The target is hydroxypyruvate isomerase from Puniceispirillum.

Target sequence: MKAVYIFMASLWLVIMPHHVSASNLDAVTKAQLQTTMITFLEEAADEAGAFGVIERDTGVRVAVFPGAIHPRIIPYGTDYFLCIEMFDAAGKKYEADFLVRNGTNGWMVVDVMMNQRDLLRKAIANSGS

Starting nanobody, numbered sequentially along the chain: DVQLQESGGGLVQAGGSLRLSCAASGSDGAFVLQGWWRQAPGKEREFVARISATGKTYLADSVKGRFTISIDSAENTLALQMNRLKPEDTAVYYCFATDEGAYWGQGTQVTVSS

Folding the sequences together gives this model.
């Protein structure tokens, strides 16, 4: 089990000799963002510590669990999207995107998008990324 | 390909104890051991215990005070200590993990006789 989630391979390759990337984001800030997302998931959890999605077709809450994939971090103005996959117990995948902001009380999740990667792409395109 | 192997099940008298273990193999170790669910005959699989990546633990109400979940990060194994077992705890116990998918072990039988 790995205690630290790092985009080091991707970031290291991107900062190699002449690349533009999210490599400007240092390891401490990455850890703070990841911790913020994980803490949010734990505080929003049910009795099993699982985050929930209400299925549109049934209205029934489905528990979802993070995969082992490190979040992809995408700048959005002064905020960051943290993008992961989550899975229900049957193995159905949910794309989860968390908007994280450094507010007056530190880093916090200010928006959550589940299975809305088209909206994510529109948001990023409109930010002049 | 990830394989989860449970062990430690068996037959025990009510009031007794068992310790289940779950080990993962067949991958580079990037997955997250999530917890334990159980399934009694004729019932749906139900949550028992989970441990988060930060080490926070969660227990079903029916097992609080009797069961303890832990993880050995050095050996990448998940353990469930079950004390003061009741006949109602009789079930197949499954380990659950995630990475780029969701994985269940094959299960280990726990039988509690009165």
């Amino acid at each position: 089990m790995k205690a630290v989630y790092i985009f080091m391979a991707s970031l290291w390759l991107v900062i190699m000799p002449h690349h533009v990337s999210a490599s400007n984001l240092d390891a401490v800030t990455k850890a703070q963002l990841q911790t913020t997302m994980i803490t949010f998931l734990e505080e929003a959890a049910d009795e099993a510590g699982a985050f929930g999605v209400i299925e549109r077709d049934t209205g029934v809450r489905v528990a979802v669990f993070p995969g082992a994939i490190h979040p992809r971090i995408i700048p959005y103005g002064t905020d960051y999207f943290l993008c992961i996959e989550m899975f229900d117990a049957a193995g159905k995948k949910y794309e989860a995107d968390f908007l994280v902001r450094n507010g007056t009380n530190g880093w916090m999740v200010v928006d959550v998008m589940m299975n809305q990667r088209d909206l994510l792409r529109k948001a990023i395109a409109n930010s002049g990324s | 390909d990830v394989q989860l192997q449970e062990s430690g099940g068996g037959l025990v008298q009510a009031g007794g104890s068992l310790r289940l273990s779950c080990a993962a193999s067949g991958s580079d170790g990037a997955f997250v051991l999530q917890g334990w669910w159980r399934q009694a005959p004729g019932k749906e699989r139900e949550f028992v215990a989970r441990i988060s990546a930060t080490g926070k633990t969660y227990l079903a109400d029916s097992v609080k005070g009797r069961f303890t979940i832990s993880i050995d990060s050095a050996e990448n194994t998940l353990a469930l200590q079950m004390n003061r077992l009741k006949p109602e705890d009789t079930a197949v116990y499954y380990c659950f993990a995630t990475d780029e998918g969701a994985y269940w072990g094959q299960g280990t039988q726990v039988t509690v006789s009165s």

All the structures and binding outcomes here are computed predictions, not measurements.

The first candidate is V32Y/S52I. In the starting nanobody, which is the parent for now, V32 in CDR1 only grazes target G67, and S52 in CDR2 hydrogen-bonds to target E42. The predicted strength of binding shrinks sharply, and no reliable pose emerges. Losing a hydroxyl while adding bulk at two sites may be more than this arrangement can absorb, but neither mutation can be blamed individually.

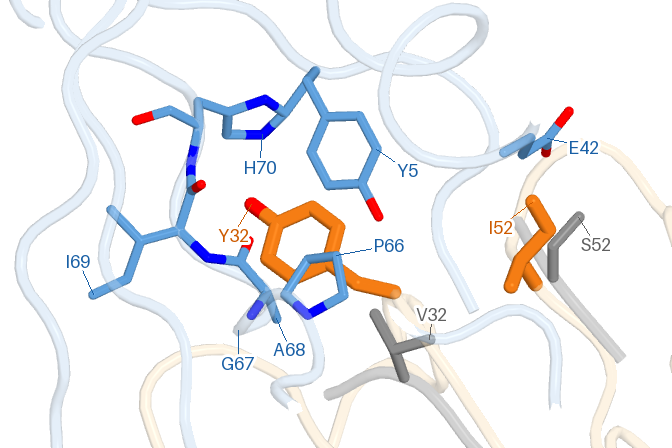
V32Y/S52I overlaid on the parent's pose near target E42, G67 and I69, with old side chains gray, new ones orange and target residues blue. Only one of the repeated predictions is pictured each time, with dashes for its possible hydrogen bonds; the text counts only contacts that most of the models share.

Next is A30S/S52N/T98R. A30 in CDR1 has no regular partner, S52 bonds to target E42, and T98 in CDR3 hydrogen-bonds to the backbone of target P66. We'd expect binding to be much weaker than the parent's. The complex cannot be placed with confidence, so there are no new contacts to read. One suspect is arginine, which is far too long to reproduce a threonine's close approach to a backbone.

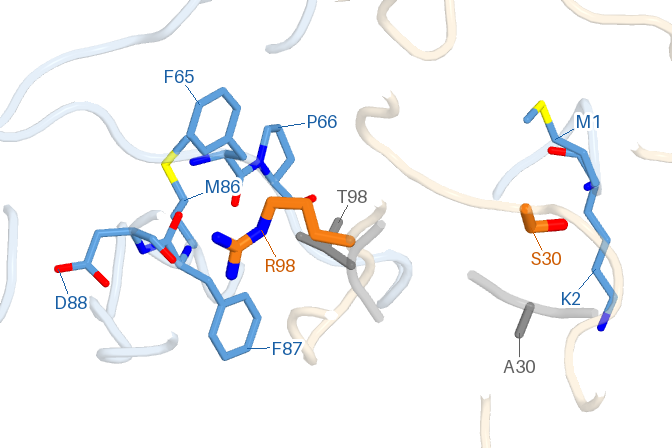
T98R and A30S on the parent's pose, with target F65, P66 and F87.

S52K/K56L/G101L changes the serine bonded to target E42, a CDR2 lysine that just reaches the same glutamate, and a CDR3 glycine at the edge of target F87. Predicted affinity falls steeply, again without a trustworthy pose. A lysine near a glutamate looks attractive on paper, but it needs room, and replacing glycine may also restrict the shape of CDR3.

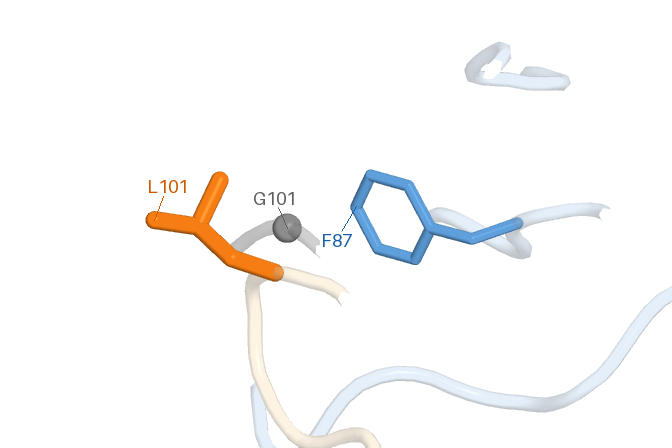
G101L on the parent's pose, beside target F87.

In G29D/E100L, the old G29 in CDR1 has no stable contact, and E100 in CDR3 only brushes target F87. The modelled strength of binding shrinks. D29 finds no partner, and L100 is just as marginal as the glutamate, so the added hydrophobic side chain gains no real packing. The contacts don't explain the decline.

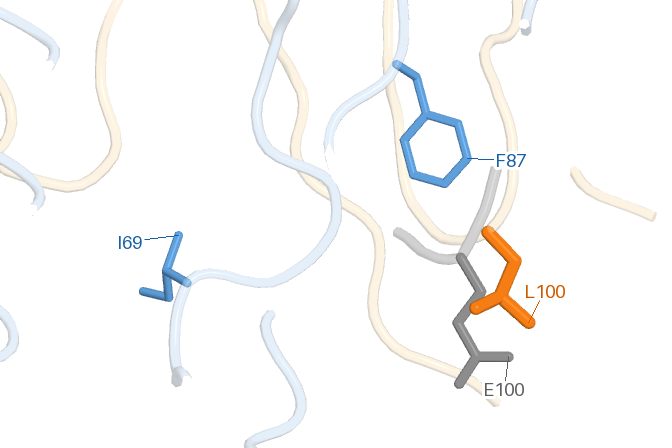
E100L with target I69 and F87.

T54S/T98G trims two threonines: T54 in CDR2, which hydrogen-bonds to target E42, and T98, which bonds to the target's P66 backbone. We'd expect far weaker binding than the parent's. S54 keeps its bond, but G98 loses its own and merely skims target F87. The pose moves, and although binder A102 gains packing on F87, binder Q34 and F96 both leave target F65, and binder R50 loses its bond to the target's A48 backbone. Since serine preserves the interaction at 54, the glycine is the likelier cause.

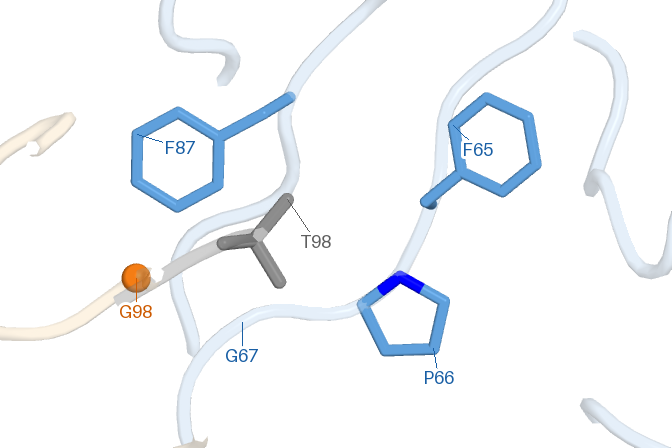
T98G with target F65, P66, G67 and F87.

Q34D/R50K/T98D alters three residues around one patch. Q34 in CDR1 and T98 both bond to the target's P66 backbone, R50 in CDR2 bonds to the backbone of target A48 and G49, and Q34 and R50 also lie against target F65. Predicted affinity drops heavily, and no dependable pose is found. Aspartates are plausibly poor neighbours for an aromatic ring and a backbone carbonyl, and lysine cannot match arginine's spread of hydrogen-bond donors.

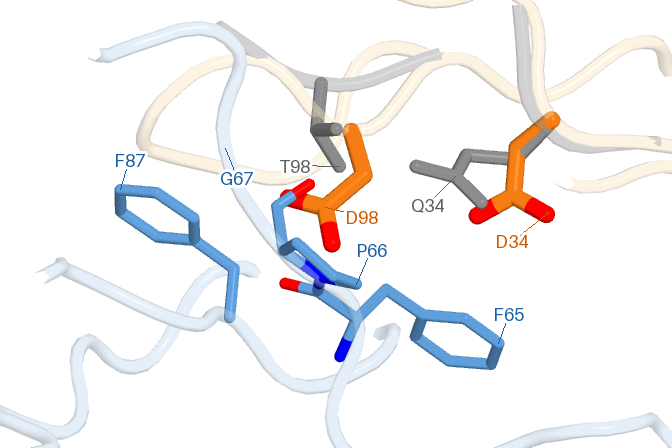
T98D and Q34D on the parent's pose, with target F65, P66, G67 and F87.

With G29S/A102R, G29 starts without a partner, while A102 in CDR3 lightly touches target F87, D88 and G91. The computed strength of binding shrinks a great deal. S29 stays unengaged, and R102 bonds to the backbone of target A90 and packs against A90 and G91. Meanwhile, binder Q34 loses its packing on target F65, and binder R50 its bond to target A48. The new contacts at the rim seem to come at the expense of more central ones.

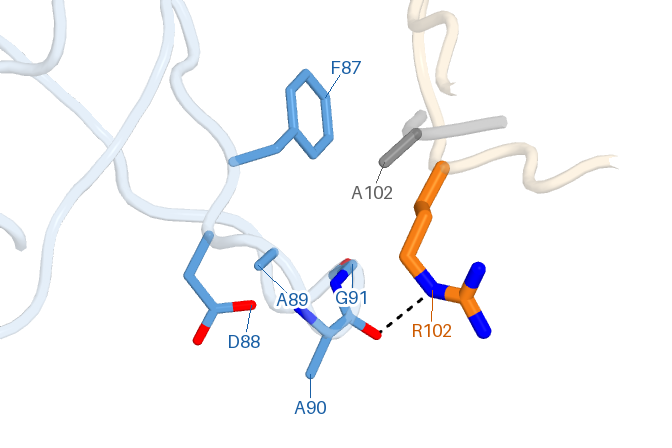
A102R with the target stretch from F87 to G91.

A53I/D99N replaces a CDR2 alanine with no lasting contact and a CDR3 aspartate that grazes target G67, A68 and F87. We'd expect binding to be stronger than the parent's, so this becomes the new parent. I53 reaches target I38 and I69, while N99 keeps the same light contacts. Covering two hydrophobic side chains with a third is the visible gain, though removing a charge near a mostly nonpolar surface may help too.

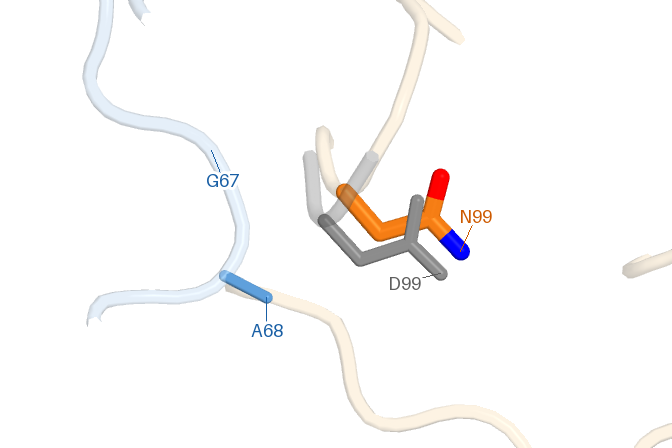
D99N beside target G67 and A68.

On that background comes D28T/V32Y/Y58S. D28 in CDR1 has no settled contact, V32 skims target P66 and G67, and Y58 in CDR2 rests on target A48 and G49. Predicted affinity rises, and all three mutations are carried into the new parent. T28 remains unengaged, Y32 packs against target P66 and I69, and S58 bonds to the backbone of target E47.

The nanobody also resettles. Its L33 now meets target F65, W37 meets target A48 and F47 meets target E47, while its Q34 lets go of F65 and P66 and its R50 loses the bond to G49. A larger residue at 32 and a smaller one at 58 may together allow a better fit. V32Y was also in the first candidate, so its effect has to be judged along with its neighbours.

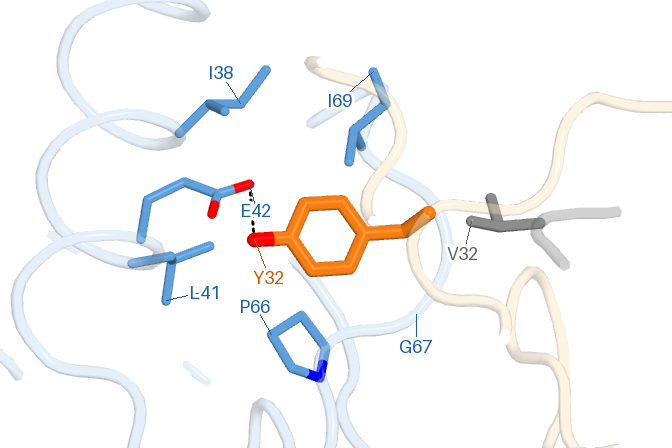
V32Y near target P66, G67 and I69, with the old binder overlaid on the new pose.

G29V/Q34M changes two CDR1 residues that have no consistent target contact in this parent. The predicted strength of binding persists, and the parent is kept. V29 just reaches target A68, M34 finds no partner, and binder L33 adds packing on target G49. Both sites are probably too peripheral in this pose for the extra hydrophobicity to matter.

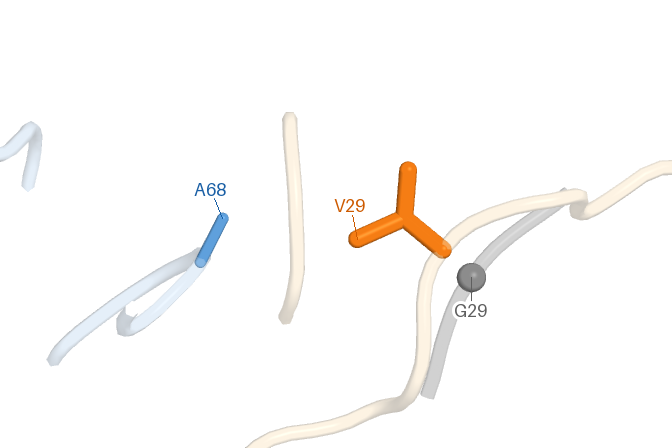
G29V beside target A68.

Y32P/G101P puts prolines in place of the tyrosine lying on target P66 and I69 and the glycine bordering target F87. We'd expect much weaker binding than the parent's. No convincing pose is obtained. The aromatic contact is gone, and proline restricts the backbone and removes its NH, so either loop could be distorted.

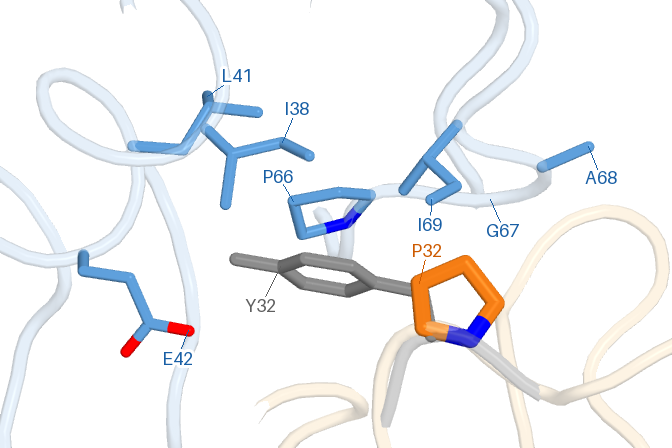
Y32P on the parent's pose, near target P66, G67 and I69.

Next comes L33I/R50A. L33 in CDR1 packs against target F65. R50 now forms a salt bridge with target E42, bonds to the E47 backbone and lies along A48 and G49. Modelled affinity falls sharply. I33 contacts target P66 instead of F65, and A50 holds on to nothing. Losing the arginine's combination of charge, hydrogen bonding and reach is the likeliest reason, although the change at 33 could contribute.

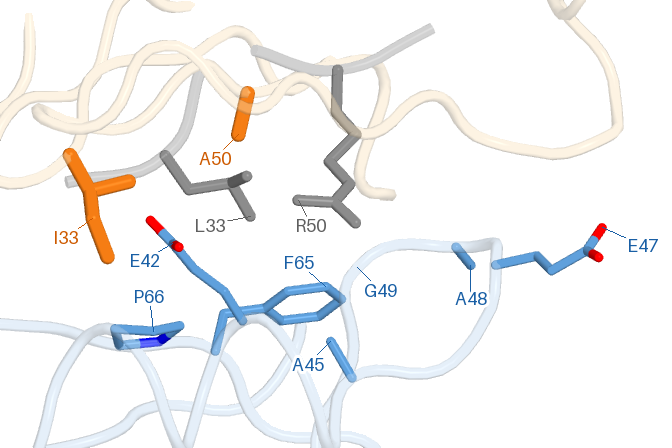
R50A and L33I with target E42, E47, A48, G49, F65 and P66.

F96M/T98R changes two CDR3 residues, F96 on target F65 and T98 on the target's P66 backbone. The predicted strength of binding shrinks greatly. M96 makes no stable contact, and R98 lies against F65 without the threonine's bond. In the shifted pose, binder Y32, L33 and E100 pick up packing, but binder F47 leaves target A48, and binder S58 and N99 lose their bonds to target E47 and A68. Scattered new packing apparently cannot replace an aromatic pairing and several well-placed hydrogen bonds.

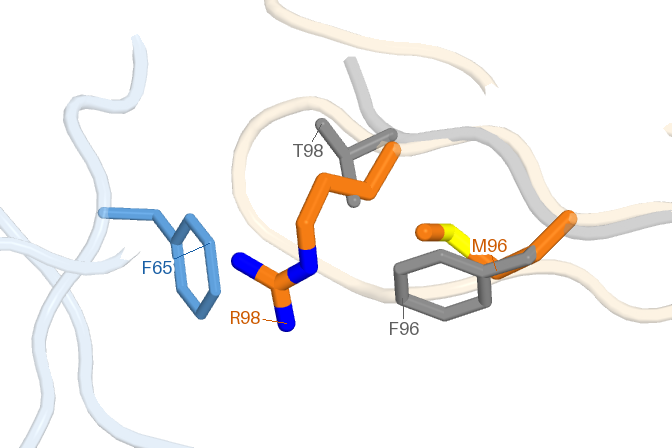
T98R and F96M beside target F65, with the old binder overlaid on the new pose.

In Y32Q/I53T/T98P, the outgoing Y32 covers target P66 and I69, I53 also touches I69, and T98 bonds to the P66 backbone. We'd expect binding to be far weaker than the parent's. Q32 loses contact, T53 still reaches I69, and P98 packs on target F65 with no hydrogen bond. Binder R50 also loses its bond to target E47, and binder A102 comes off target F87. Giving up both the ring at 32 and the hydroxyl at 98 probably loosens the grip around P66.

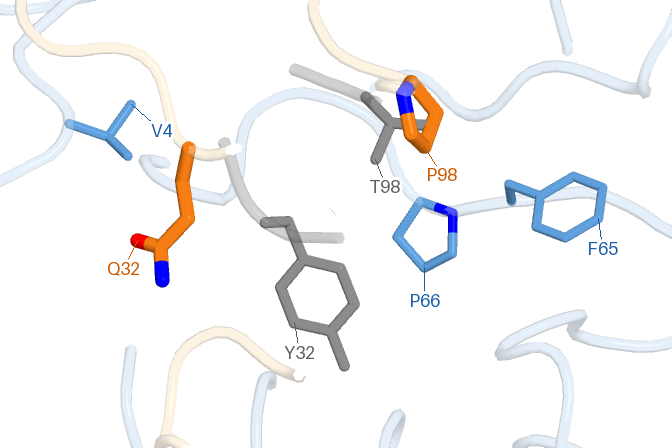
Y32Q and T98P with target F65 and P66, the old binder overlaid on the new pose.

T54N/N99T swaps two polar residues. T54 bonds to and packs against target E42, and N99 shares a backbone-to-backbone hydrogen bond with target A68. Predicted affinity holds steady, so the parent stays. N54 gives up the bond but packs on target I38 and E42, T99 keeps the link to A68, and binder L33 moves from target F65 to G49. A main-chain bond can survive a side-chain swap, and the parent's other contacts with E42 may make the bond from 54 dispensable.

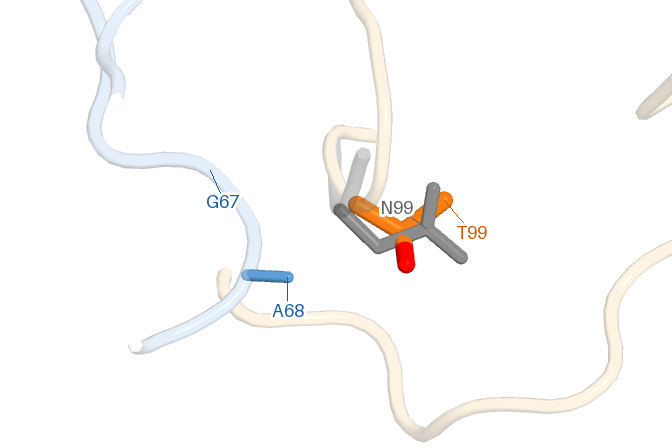
N99T beside target G67 and A68.

K56S/F96N replaces the lysine that now packs on target E42 and bonds to its backbone, along with the phenylalanine on target F65. The computed strength of binding shrinks. S56 hardly reaches E42, and N96 has no regular partner. The pose slides, taking binder Y32 off target P66 and toward the target's Q34 and I38, while binder L33 and W37 lose target F65 and A48, respectively. Both replacements are probably too short to hold the original contacts.

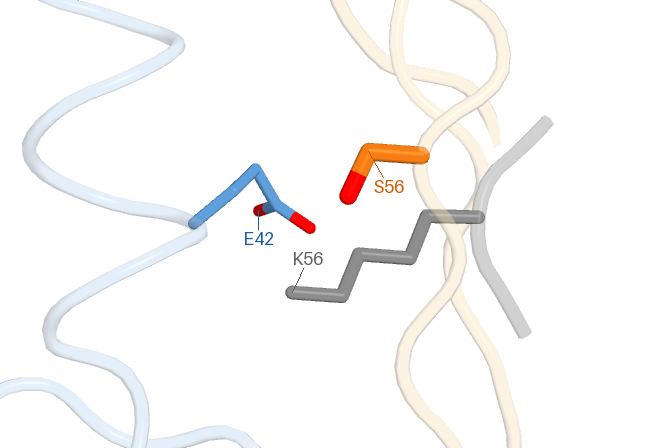
K56S beside target E42.

Y32F/S52I/S58A removes three hydroxyls. Y32 packs on target P66 and I69, S52 bonds to target E42, and S58 bonds to the target's E47 backbone. We'd expect binding on par with the parent's, and the parent is retained. F32 keeps both contacts, I52 packs against E42, and A58 only brushes E47. Binder L33 gains target G49, while binder W37 loses A48 and binder R50 loses G49. This suggests that the ring matters more than the hydroxyl at 32, and that neither serine's bond is essential here. It also shows that the first candidate's result was no general ban on S52I.

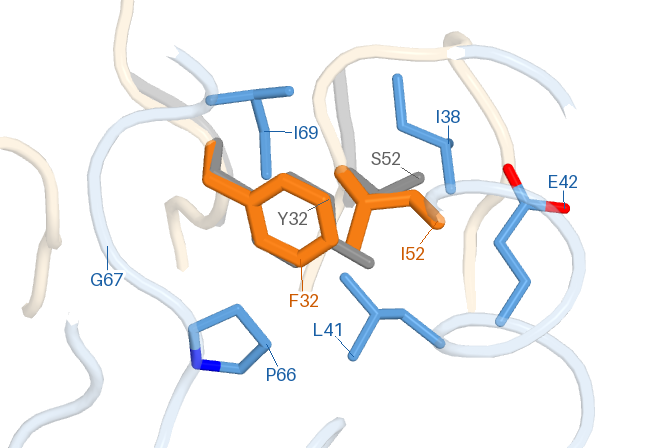
Y32F and S52I with target E42, P66, G67 and I69.

Y32W/K56L/F96P changes the tyrosine on target P66 and I69, the lysine on target E42 and the phenylalanine on target F65. Predicted affinity falls a long way. W32 preserves both contacts, but L56 and P96 make no lasting ones. As the pose shifts, binder Q34 takes over from L33 on target F65, and binder R50 loses its bond to target E47. The losses at 56 and 96 look more responsible than the tryptophan, though the three aren't separated.

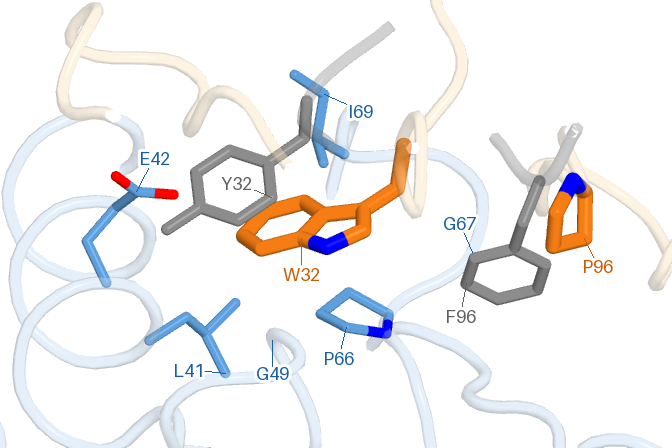
Y32W and F96P with target P66, G67 and I69, the old binder overlaid on the new pose.

The best design overall is the parent carrying D28T/V32Y/A53I/Y58S/D99N. It has a confidently modelled interface and is predicted to bind far better than the starting nanobody.

Final sequence: DVQLQESGGGLVQAGGSLRLSCAASGSTGAFYLQGWWRQAPGKEREFVARISITGKTSLADSVKGRFTISIDSAENTLALQMNRLKPEDTAVYYCFATNEGAYWGQGTQVTVSS

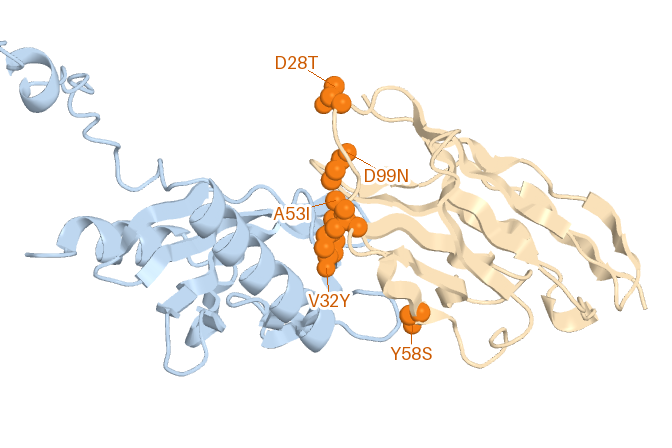
The final complex, with the target pale blue, the binder pale orange and side chains that differ from the start as orange spheres.

For this target, the predictions favor hydrophobic cover over F65, P66 and I69. On the binder, that means an aromatic ring at 32 (tyrosine or phenylalanine), isoleucine at 53, and F96 on target F65, supported by L33 and framework W37. They also favor T98, whose small polar side chain suits the target's P66 backbone. Every candidate that replaces F96 or T98 is predicted to bind less well, though always with other mutations present.

Around target E42 and the E47 to G49 loop, the predictions favor the long, positively charged binder residues R50 and K56. Binder positions 52, 54 and 58 can each give up a hydrogen bond in the improved pose, and 99 accepts asparagine or threonine while bonding to target A68 through its backbone. The binder's F47, A102 and W104 complete the rim against target E47/A48, F87 and A89, respectively. Binder D61 sits near the like-charged target E47, a possible repulsion that remains untested.

The changes to avoid, going by these predictions, are prolines in the contacting loops, shortening R50 or K56, removing the rings at 32 or 96, and large residues at 101 or 102, where a new contact may cost the binder its hold on the centre of the site.